Client: My target is the lasso peptide biosynthesis B2 protein from Micrococcales, or possibly one domain of it: MSEVLPETPARLTFIERVQVQAALIGARAIQGRSPDKMRTWLERVATGAAPASYAETKLARDQVLTVSAYCRGGTACLLRSIAVALVCRQRSTWPTWAVGVLAVPPFAAHAWVEAEGRIVDEPMDETDYKAFFKVQPSRRPSLRPVELPNASREEVQP

The starting design is an 86-residue minibinder: MSEEDYPKIKLSKDDITLIKMFLFYYLKELKKEEKEGGVSEELLEKTRLIKRVIRYRATPEERRKLTQFLLKEMRERFERDGLRLQ

Folding the sequences together gives this model.
């Protein structure tokens, strides 16, 4: 059983810590539902959210792994992946949430997140993961053009 | 070295949940595709992949429990479809 560690330890503001804790609570509640209802609830939650960028998803993932030692565990992929998606949802985005298998040894069932067509920070080769289904964001609102009202670069520095 | 080279490792709680999600997805897609005249290669490939996971990792007890889950879901879907409820 291998751990998954945050690639960049995240420094969280109070608000971000609250978002992550709320996501973990919500993810545990969703994880406790029957398999049919879990997918349906996630599809409902994803409705209306913009696609998360890779950077947004990776930040959310690093924050979840920073806050929750349990989510670093090799058997915590379901809680971890749902929590990451719920952090993004609180930030008005949704990564693609995926369920599938590792098609090479050890042949494990798995859950992960994708953004911009890429798997975010999973330990095996990306081509070895085969999705059964995905819960994708339902639309892409374009609320702001690139940078006119927010002319500075974003500069969150951990 | 005749049967299986991979050690049987007890499926985690997440593994079992994910396999059940696949079985539910499979039953839903199978019903849809039977109405459309056949099972797609995509669904067959996904079925083969999850059977590999179960074959190489599940203990006999875990296989029995997953089979019981599948049979229960099939029975409930048959009843939900309403052909025998009237």
């Amino acid at each position: 059983m291998s751990e998954v560690l945050p690639e960049t330890p995240a420094r969280l503001t109070f608000i971000e810590r609250v978002q992550v804790q709320a996501a973990l609570i919500g993810a545990r509640a969703i994880q406790g539902r029957s398999p049919d209802k879990m997918r349906t609830w996630l599809e409902r939650v994803a409705t209306g959210a913009a696609p998360a960028s890779y950077a947004e998803t990776k930040l959310a993932r690093d924050q979840v792994l920073t806050v929750s030692a349990y989510c670093r565990g090799g058997t915590a992929c379901l809680l971890r992946s749902i929590a990451v998606a719920l952090v993004c949802r609180q930030r008005s985005t949704w990564p693609t949430w995926a369920v599938g298998v590792l098609a090479v040894p050890p042949f494990a069932a798995h859950a992960w997140v994708e953004a911009e067509g890429r798997i975010v920070d999973e330990p095996m080769d990306e081509t070895d993961y085969k999705a059964f289904f995905k819960v994708q964001p339902s639309r892409r609102p374009s609320l702001r053009p690139v940078e006119l009202p927010n002319a500075s670069r974003e500069e969150v520095q951990p | 070295m005749s049967e299986e080279d991979y050690p049987k490792i007890k499926l985690s709680k997440d593994d079992i949940t994910l396999i059940k999600m696949f079985l539910f997805y499979y039953l839903k897609e199978l019903k849809k595709e039977e109405k459309e005249g056949g099972v797609s290669e995509e669904l067959l490939e996904k079925t083969r992949l999850i059977k590999r996971v179960i074959r190489y990792r599940a203990t006999p007890e875990e296989r029995r429990k997953l089979t019981q889950f599948l049979l229960k879901e099939m029975r409930e879907r048959f009843e939900r479809d309403g052909l025998r409820l009237q």

How does it sit?

Consultant: Nothing here is measured in a lab; structures and outcomes alike are computed predictions. The binder's first helix runs from Asp14, which hydrogen-bonds to the target's Gln31 and the backbone of Cys77 and Leu78, through Leu18 and Met21 to Phe22 and Tyr25, which rest on the target's Phe132 and Phe133 respectively. Its second helix covers the target's Val101, Phe107 and Phe132. This design is our first reference, the best so far, against which a step is judged.

Client: Would I19A strengthen the binder's grip?

Consultant: No, it is predicted to weaken the grip greatly. Ile19, in the first helix, only grazes the target's Ala109, and alanine makes no lasting contact, although the binder's Tyr25 picks up the target's Arg39. So small a loss hardly explains the drop; isoleucine's bulk may support the binder's own packing.

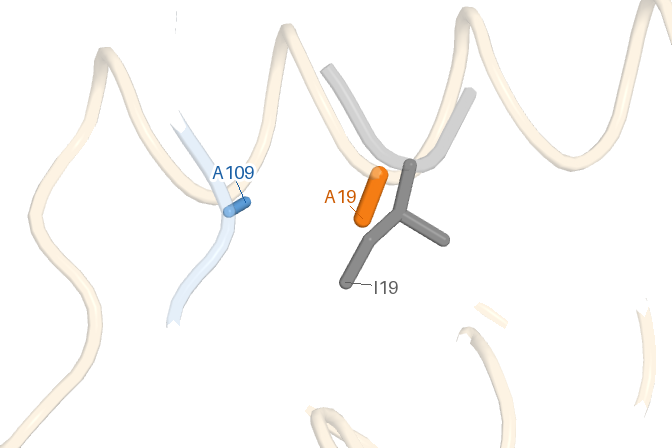
I19A beside the target's Ala109, with the old side chain gray, the new one orange and target residues blue. These views use one predicted model apiece and draw its polar contacts as dashes; the text goes by what most predictions agree on, which may be fewer bonds.

Client: Is Y25F+R57K likely to make the binder stickier?

Consultant: No, likely far less sticky. Tyr25 lies against the target's Phe133, while Arg57, in the second helix, brushes Pro106, Phe107 and Ala108. The variant has no reliable predicted placement, so I cannot separate losing the hydroxyl from exchanging arginine's flat guanidinium for an amine.

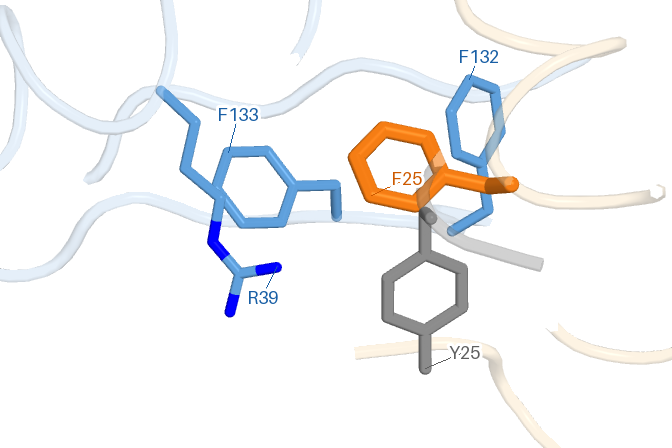
Y25F with the target's Arg39, Phe132 and Phe133.

Client: Does binding get worse or better with R57Y alone?

Consultant: Much worse, most likely. With tyrosine replacing the arginine at the edge of the target's Pro106 to Ala108 loop, no convincing complex emerges. Arginine's light contacts don't account for that, though its charge or flexibility may matter.

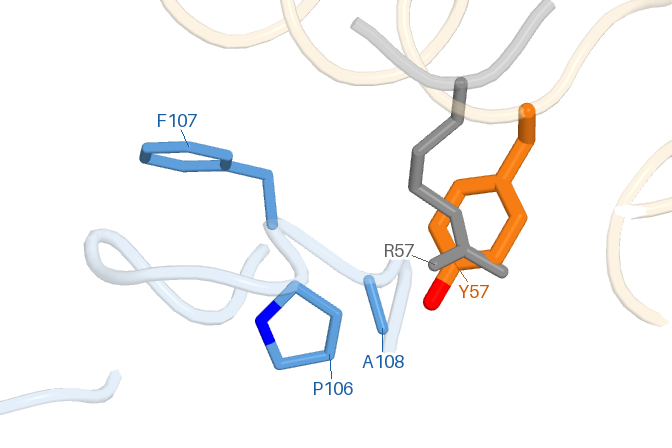
R57Y near the target's Pro106, Phe107 and Ala108.

Client: Would M21Q+Y25F tighten the hold on the target?

Consultant: No, the hold is expected to weaken. Met21 nestles among the target's Pro35, Met38, Trp97 and Phe133, and glutamine keeps only Pro35. Phe25 retains Phe133 and adds Arg39, while the binder's Lys46 loses its hydrogen bond to the Phe132 backbone. A polar amide plausibly suits that greasy pocket poorly, but either replacement could contribute.

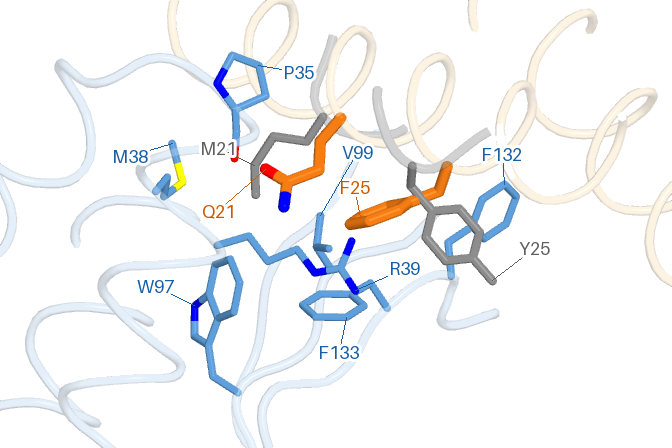
M21Q+Y25F amid the target's Pro35, Met38, Arg39, Trp97 and Phe133.

Client: Is D14N+V53I likely to give a stickier binder?

Consultant: No, likely less sticky. Asn14 gives up aspartate's hydrogen bonds to the target's Gln31, Cys77 and Leu78 for one to the Thr75 backbone, and the binder's Ser12 slips off Thr75. In the second helix, Ile53 keeps valine's contacts with the target's Val101 and Phe107 but loses Ala108. I suspect the site prefers a carboxylate, though both positions lose something.

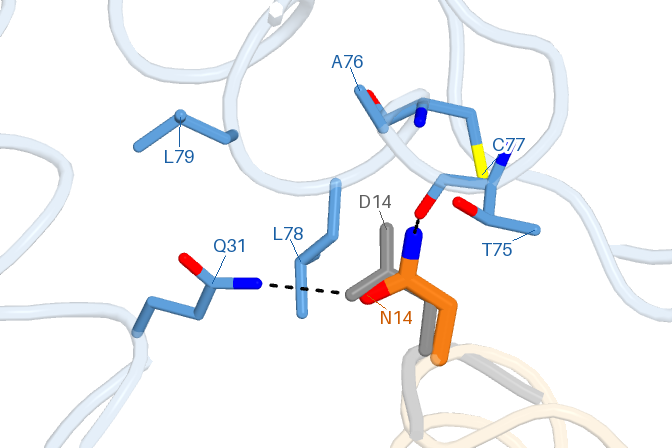
D14N with the target's Gln31, Thr75, Cys77 and Leu78.

Client: Which way does binding go with D15G+M21K?

Consultant: Far worse, most likely, and the binder finds no dependable position. Asp15 only skims the target's Ala109, but glycine can destabilize a helix. Lysine brings a charge to the nonpolar pocket that Met21 fills. Either could be responsible.

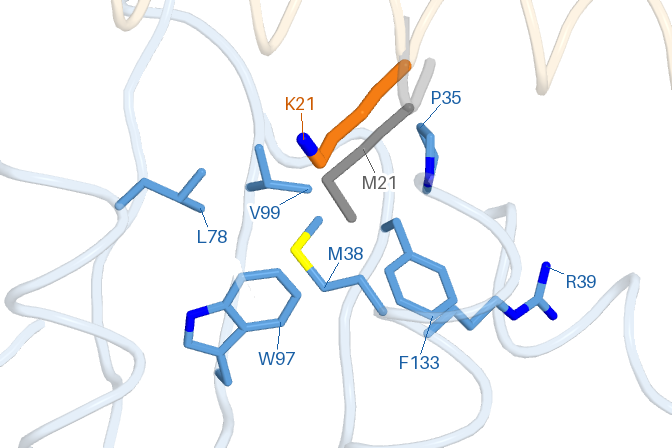
M21K among the target's Pro35, Met38, Trp97 and Phe133.

Client: Would F22L strengthen the grip?

Consultant: Yes, it is predicted to strengthen binding greatly. Phe22 touches only the target's Phe132, whereas leucine keeps that contact and also reaches Val99, Gly100 and Ala109. The smaller, branched side chain seems to settle into a hollow that a rigid ring cannot enter. This variant becomes the reference.

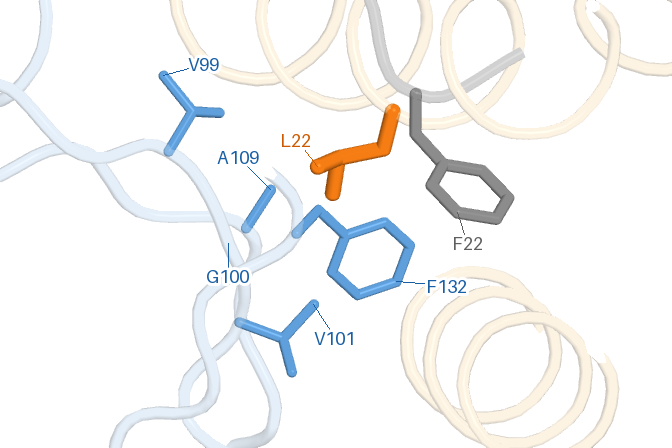
F22L with the target's Val99, Gly100, Ala109 and Phe132.

Client: Is L22W+R57E likely to add stickiness?

Consultant: No, it likely removes a great deal. Leu22's snug fit and Arg57's contact with the target's Phe107 give way to a complex too uncertain to read. Tryptophan is probably too big for the hollow, but reversing the charge at 57 may hurt as well.

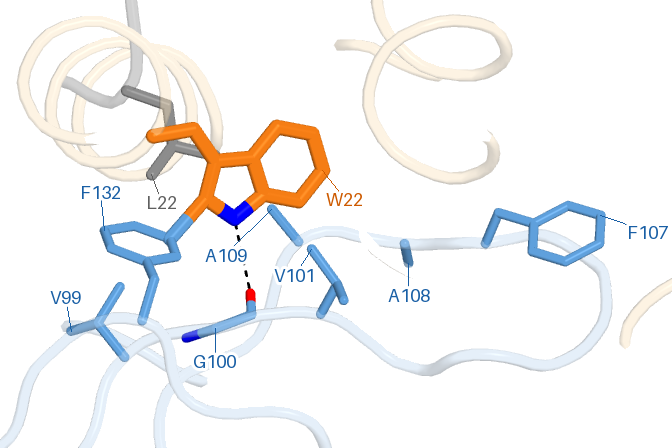
L22W beside the target's Val99, Gly100, Ala109 and Phe132.

Client: Is binding worse or better with I19V+Y56H?

Consultant: Much worse, most likely, with no trustworthy binding arrangement. Valine trims the side chain near the target's Ala109, and histidine puts a smaller, more polar ring where Tyr56, in the second helix, leans on the target's Phe107. The trimming echoes I19A, but the pair leaves the cause open.

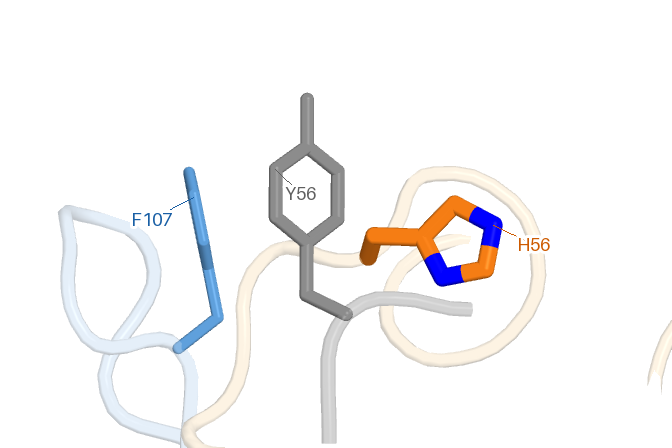
Y56H by the target's Phe107, with the variant laid onto the earlier design's pose.

Client: Would D14E+F24L make the grip firmer?

Consultant: Yes, a firmer grip is predicted. In the reference, Asp14 hydrogen-bonds to the target's Gln31 and touches Leu78. Glutamate keeps both, lies against Gln31 and Ala76, and bonds to the backbone of Cys77, Leu78 and Leu79. Its extra carbon may bring the carboxylate within better reach of the backbone amides.

Leu24, further along the first helix, meets the target's Pro35 and Asp36 just as phenylalanine does. The binder's Lys20 also gains Pro35, and its Arg77 forms a salt bridge with Asp36. The credit belongs to the pair, and both enter the reference.

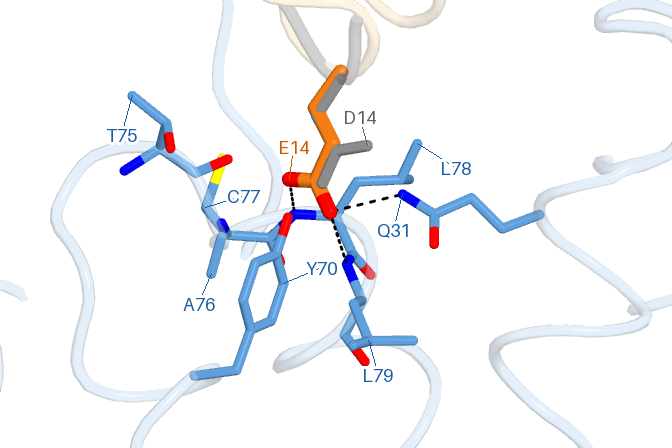
D14E with the target's Gln31, Ala76, Cys77, Leu78 and Leu79.

Client: Is F69Y likely to make it stickier?

Consultant: No, likely unchanged. Phe69, in the third helix, has no stable contact with the target, and tyrosine just grazes Pro35. The added hydroxyl seems too peripheral to matter, so the reference stays.

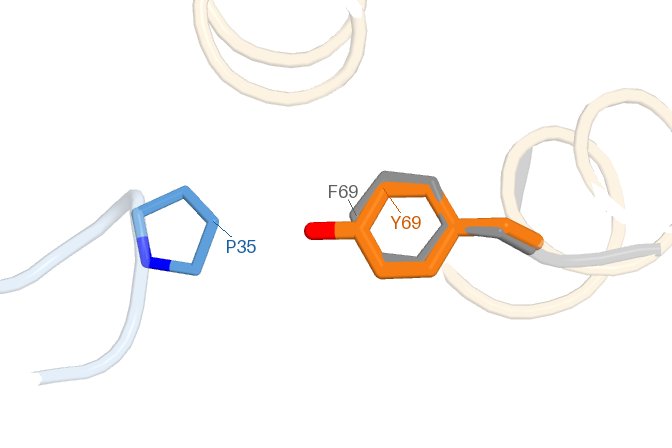
F69Y near the target's Pro35.

Client: Does L18V+I50L make binding worse or better?

Consultant: Most likely neither. Val18 keeps leucine's contacts with the target's Leu78, Ala109 and His110, and Leu50, in the second helix, stays on Phe132. The binder's Glu14 gains a hydrogen bond to the target's Tyr70 and Met21 reaches Val99, while Leu49 loses Phe132. These similar aliphatic side chains appear tolerated together, but are not carried forward.

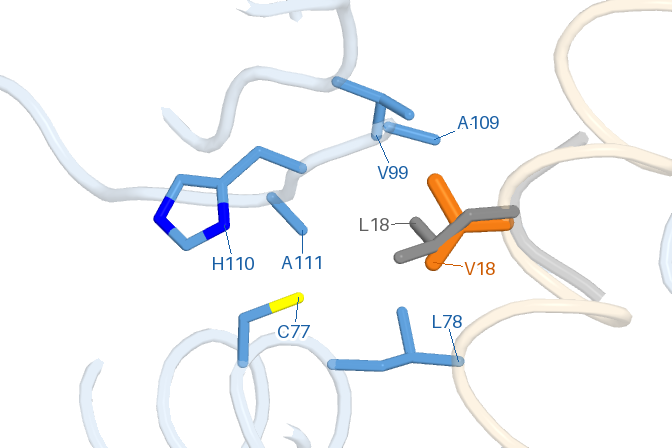
L18V with the target's Leu78, Ala109 and His110.

Client: Would L22F strengthen binding in the present reference?

Consultant: No, it is predicted to weaken it sharply. The ring again touches only the target's Phe132, giving up Val99, Gly100 and Ala109. The binder's Leu18 picks up Val99, and Glu14 packs less closely on Gln31. Leucine's predicted advantage thus holds in two backgrounds, which supports the idea of a tight hollow.

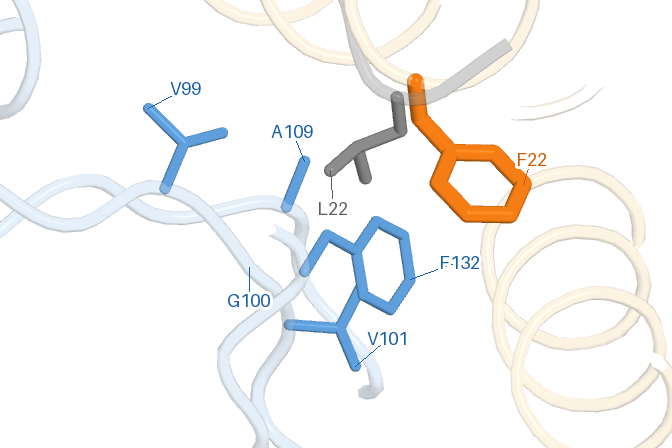
L22F against the target's Val99, Gly100, Ala109 and Phe132.

Client: Is L24F+I50Q likely to be stickier?

Consultant: No, likely far less sticky, with no credible docked structure. Leu24 sits on the target's Pro35 and Asp36, and Ile50 on Phe132. Earlier references dock with Phe24, so I suspect the polar glutamine beside that aromatic ring, but it is never tried alone.

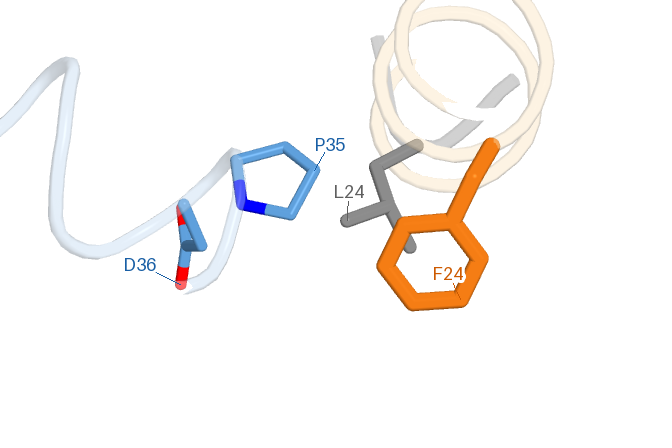
L24F by the target's Pro35 and Asp36.

Client: And with Y56I, is binding worse or better?

Consultant: Most likely neither. Tyr56 covers the target's Pro106 and Phe107, and isoleucine keeps only Phe107. A nonpolar contact there seems sufficient, even without a ring. The reference keeps tyrosine.

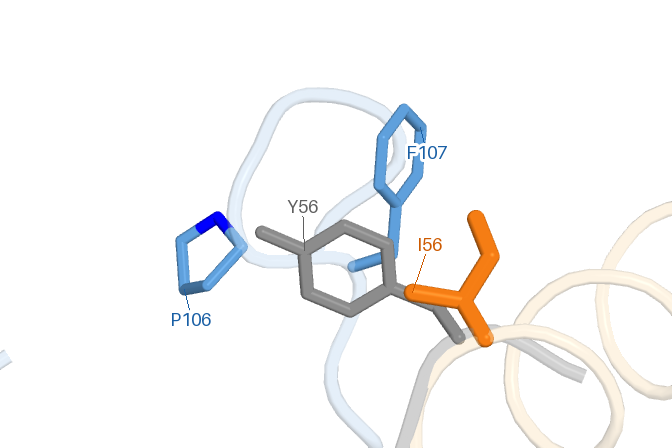
Y56I with the target's Pro106 and Phe107.

Client: Would Y25Q strengthen the hold?

Consultant: No, predicted binding stays roughly where it is. Both side chains lie against the target's Phe132 and Phe133, and glutamine trades tyrosine's hydrogen bond to the Phe132 backbone for one to Arg39. One polar contact may compensate for the other. Tyr25 stays.

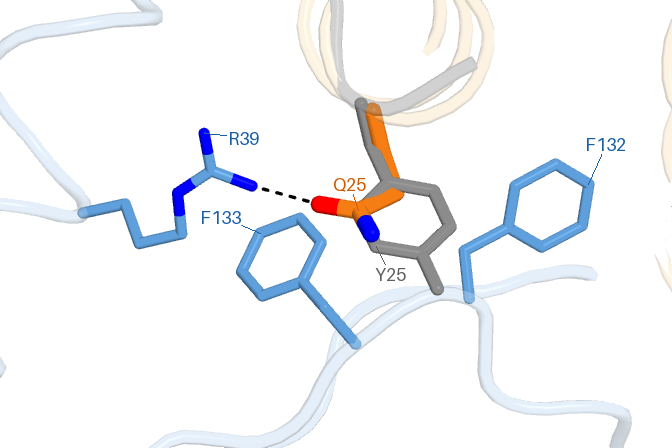
Y25Q with the target's Arg39, Phe132 and Phe133.

Client: Is I19F likely to make the binder stickier?

Consultant: No, likely about the same. Phenylalanine rests properly on the target's Ala109, which isoleucine only brushes, while the binder's Arg52 loses the target's Phe107. Given the alanine and valine variants, position 19 may need a minimum of bulk without rewarding more. The reference is unchanged.

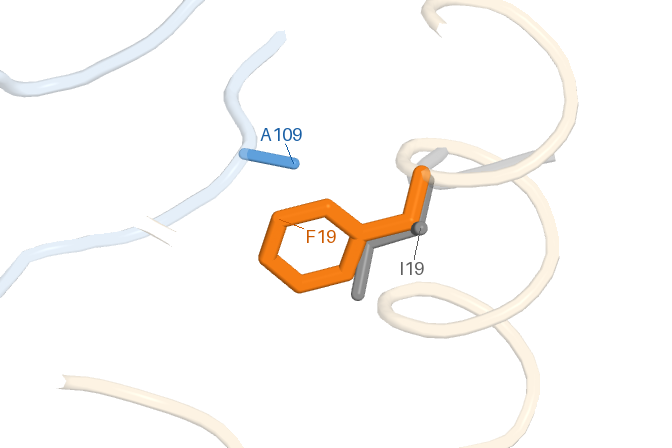
I19F beside the target's Ala109.

Client: Which design comes out best overall?

Consultant: The one carrying D14E+F22L+F24L, which has a confidently modelled interface and is predicted to bind far better than the start: MSEEDYPKIKLSKEDITLIKMLLLYYLKELKKEEKEGGVSEELLEKTRLIKRVIRYRATPEERRKLTQFLLKEMRERFERDGLRLQ

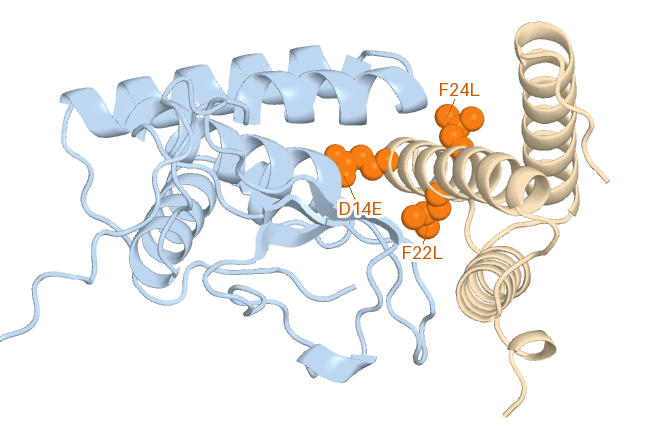
The whole final complex, with the target pale blue, the binder pale orange and side chains that differ from the start as orange spheres.

Client: What does this target want from a binder?

Consultant: The predictions favor a first helix with a polar anchor and closely fitted nonpolar side chains. The clearest preference is leucine at binder position 22, against the target's Val99, Gly100, Ala109 and Phe132. Glutamate at 14, bonding to the target's Gln31 and the Cys77 to Leu79 backbone, is favored together with leucine at 24. Methionine at 21 suits the pocket by the target's Met38 and Trp97, and position 19 seems to need a sizable hydrophobic residue.

In the second helix, they favor nonpolar residues at 50, 53 and 56, covering the target's Phe132, Val101 and Phe107, and keeping Arg57. There is some latitude at 18, 25, 56 and 69. They argue against aromatic rings at 22, alanine at 19 and tyrosine at 57. Polar residues at 21 or 50 and asparagine at 14 also look unfavorable, though that evidence comes only from paired replacements.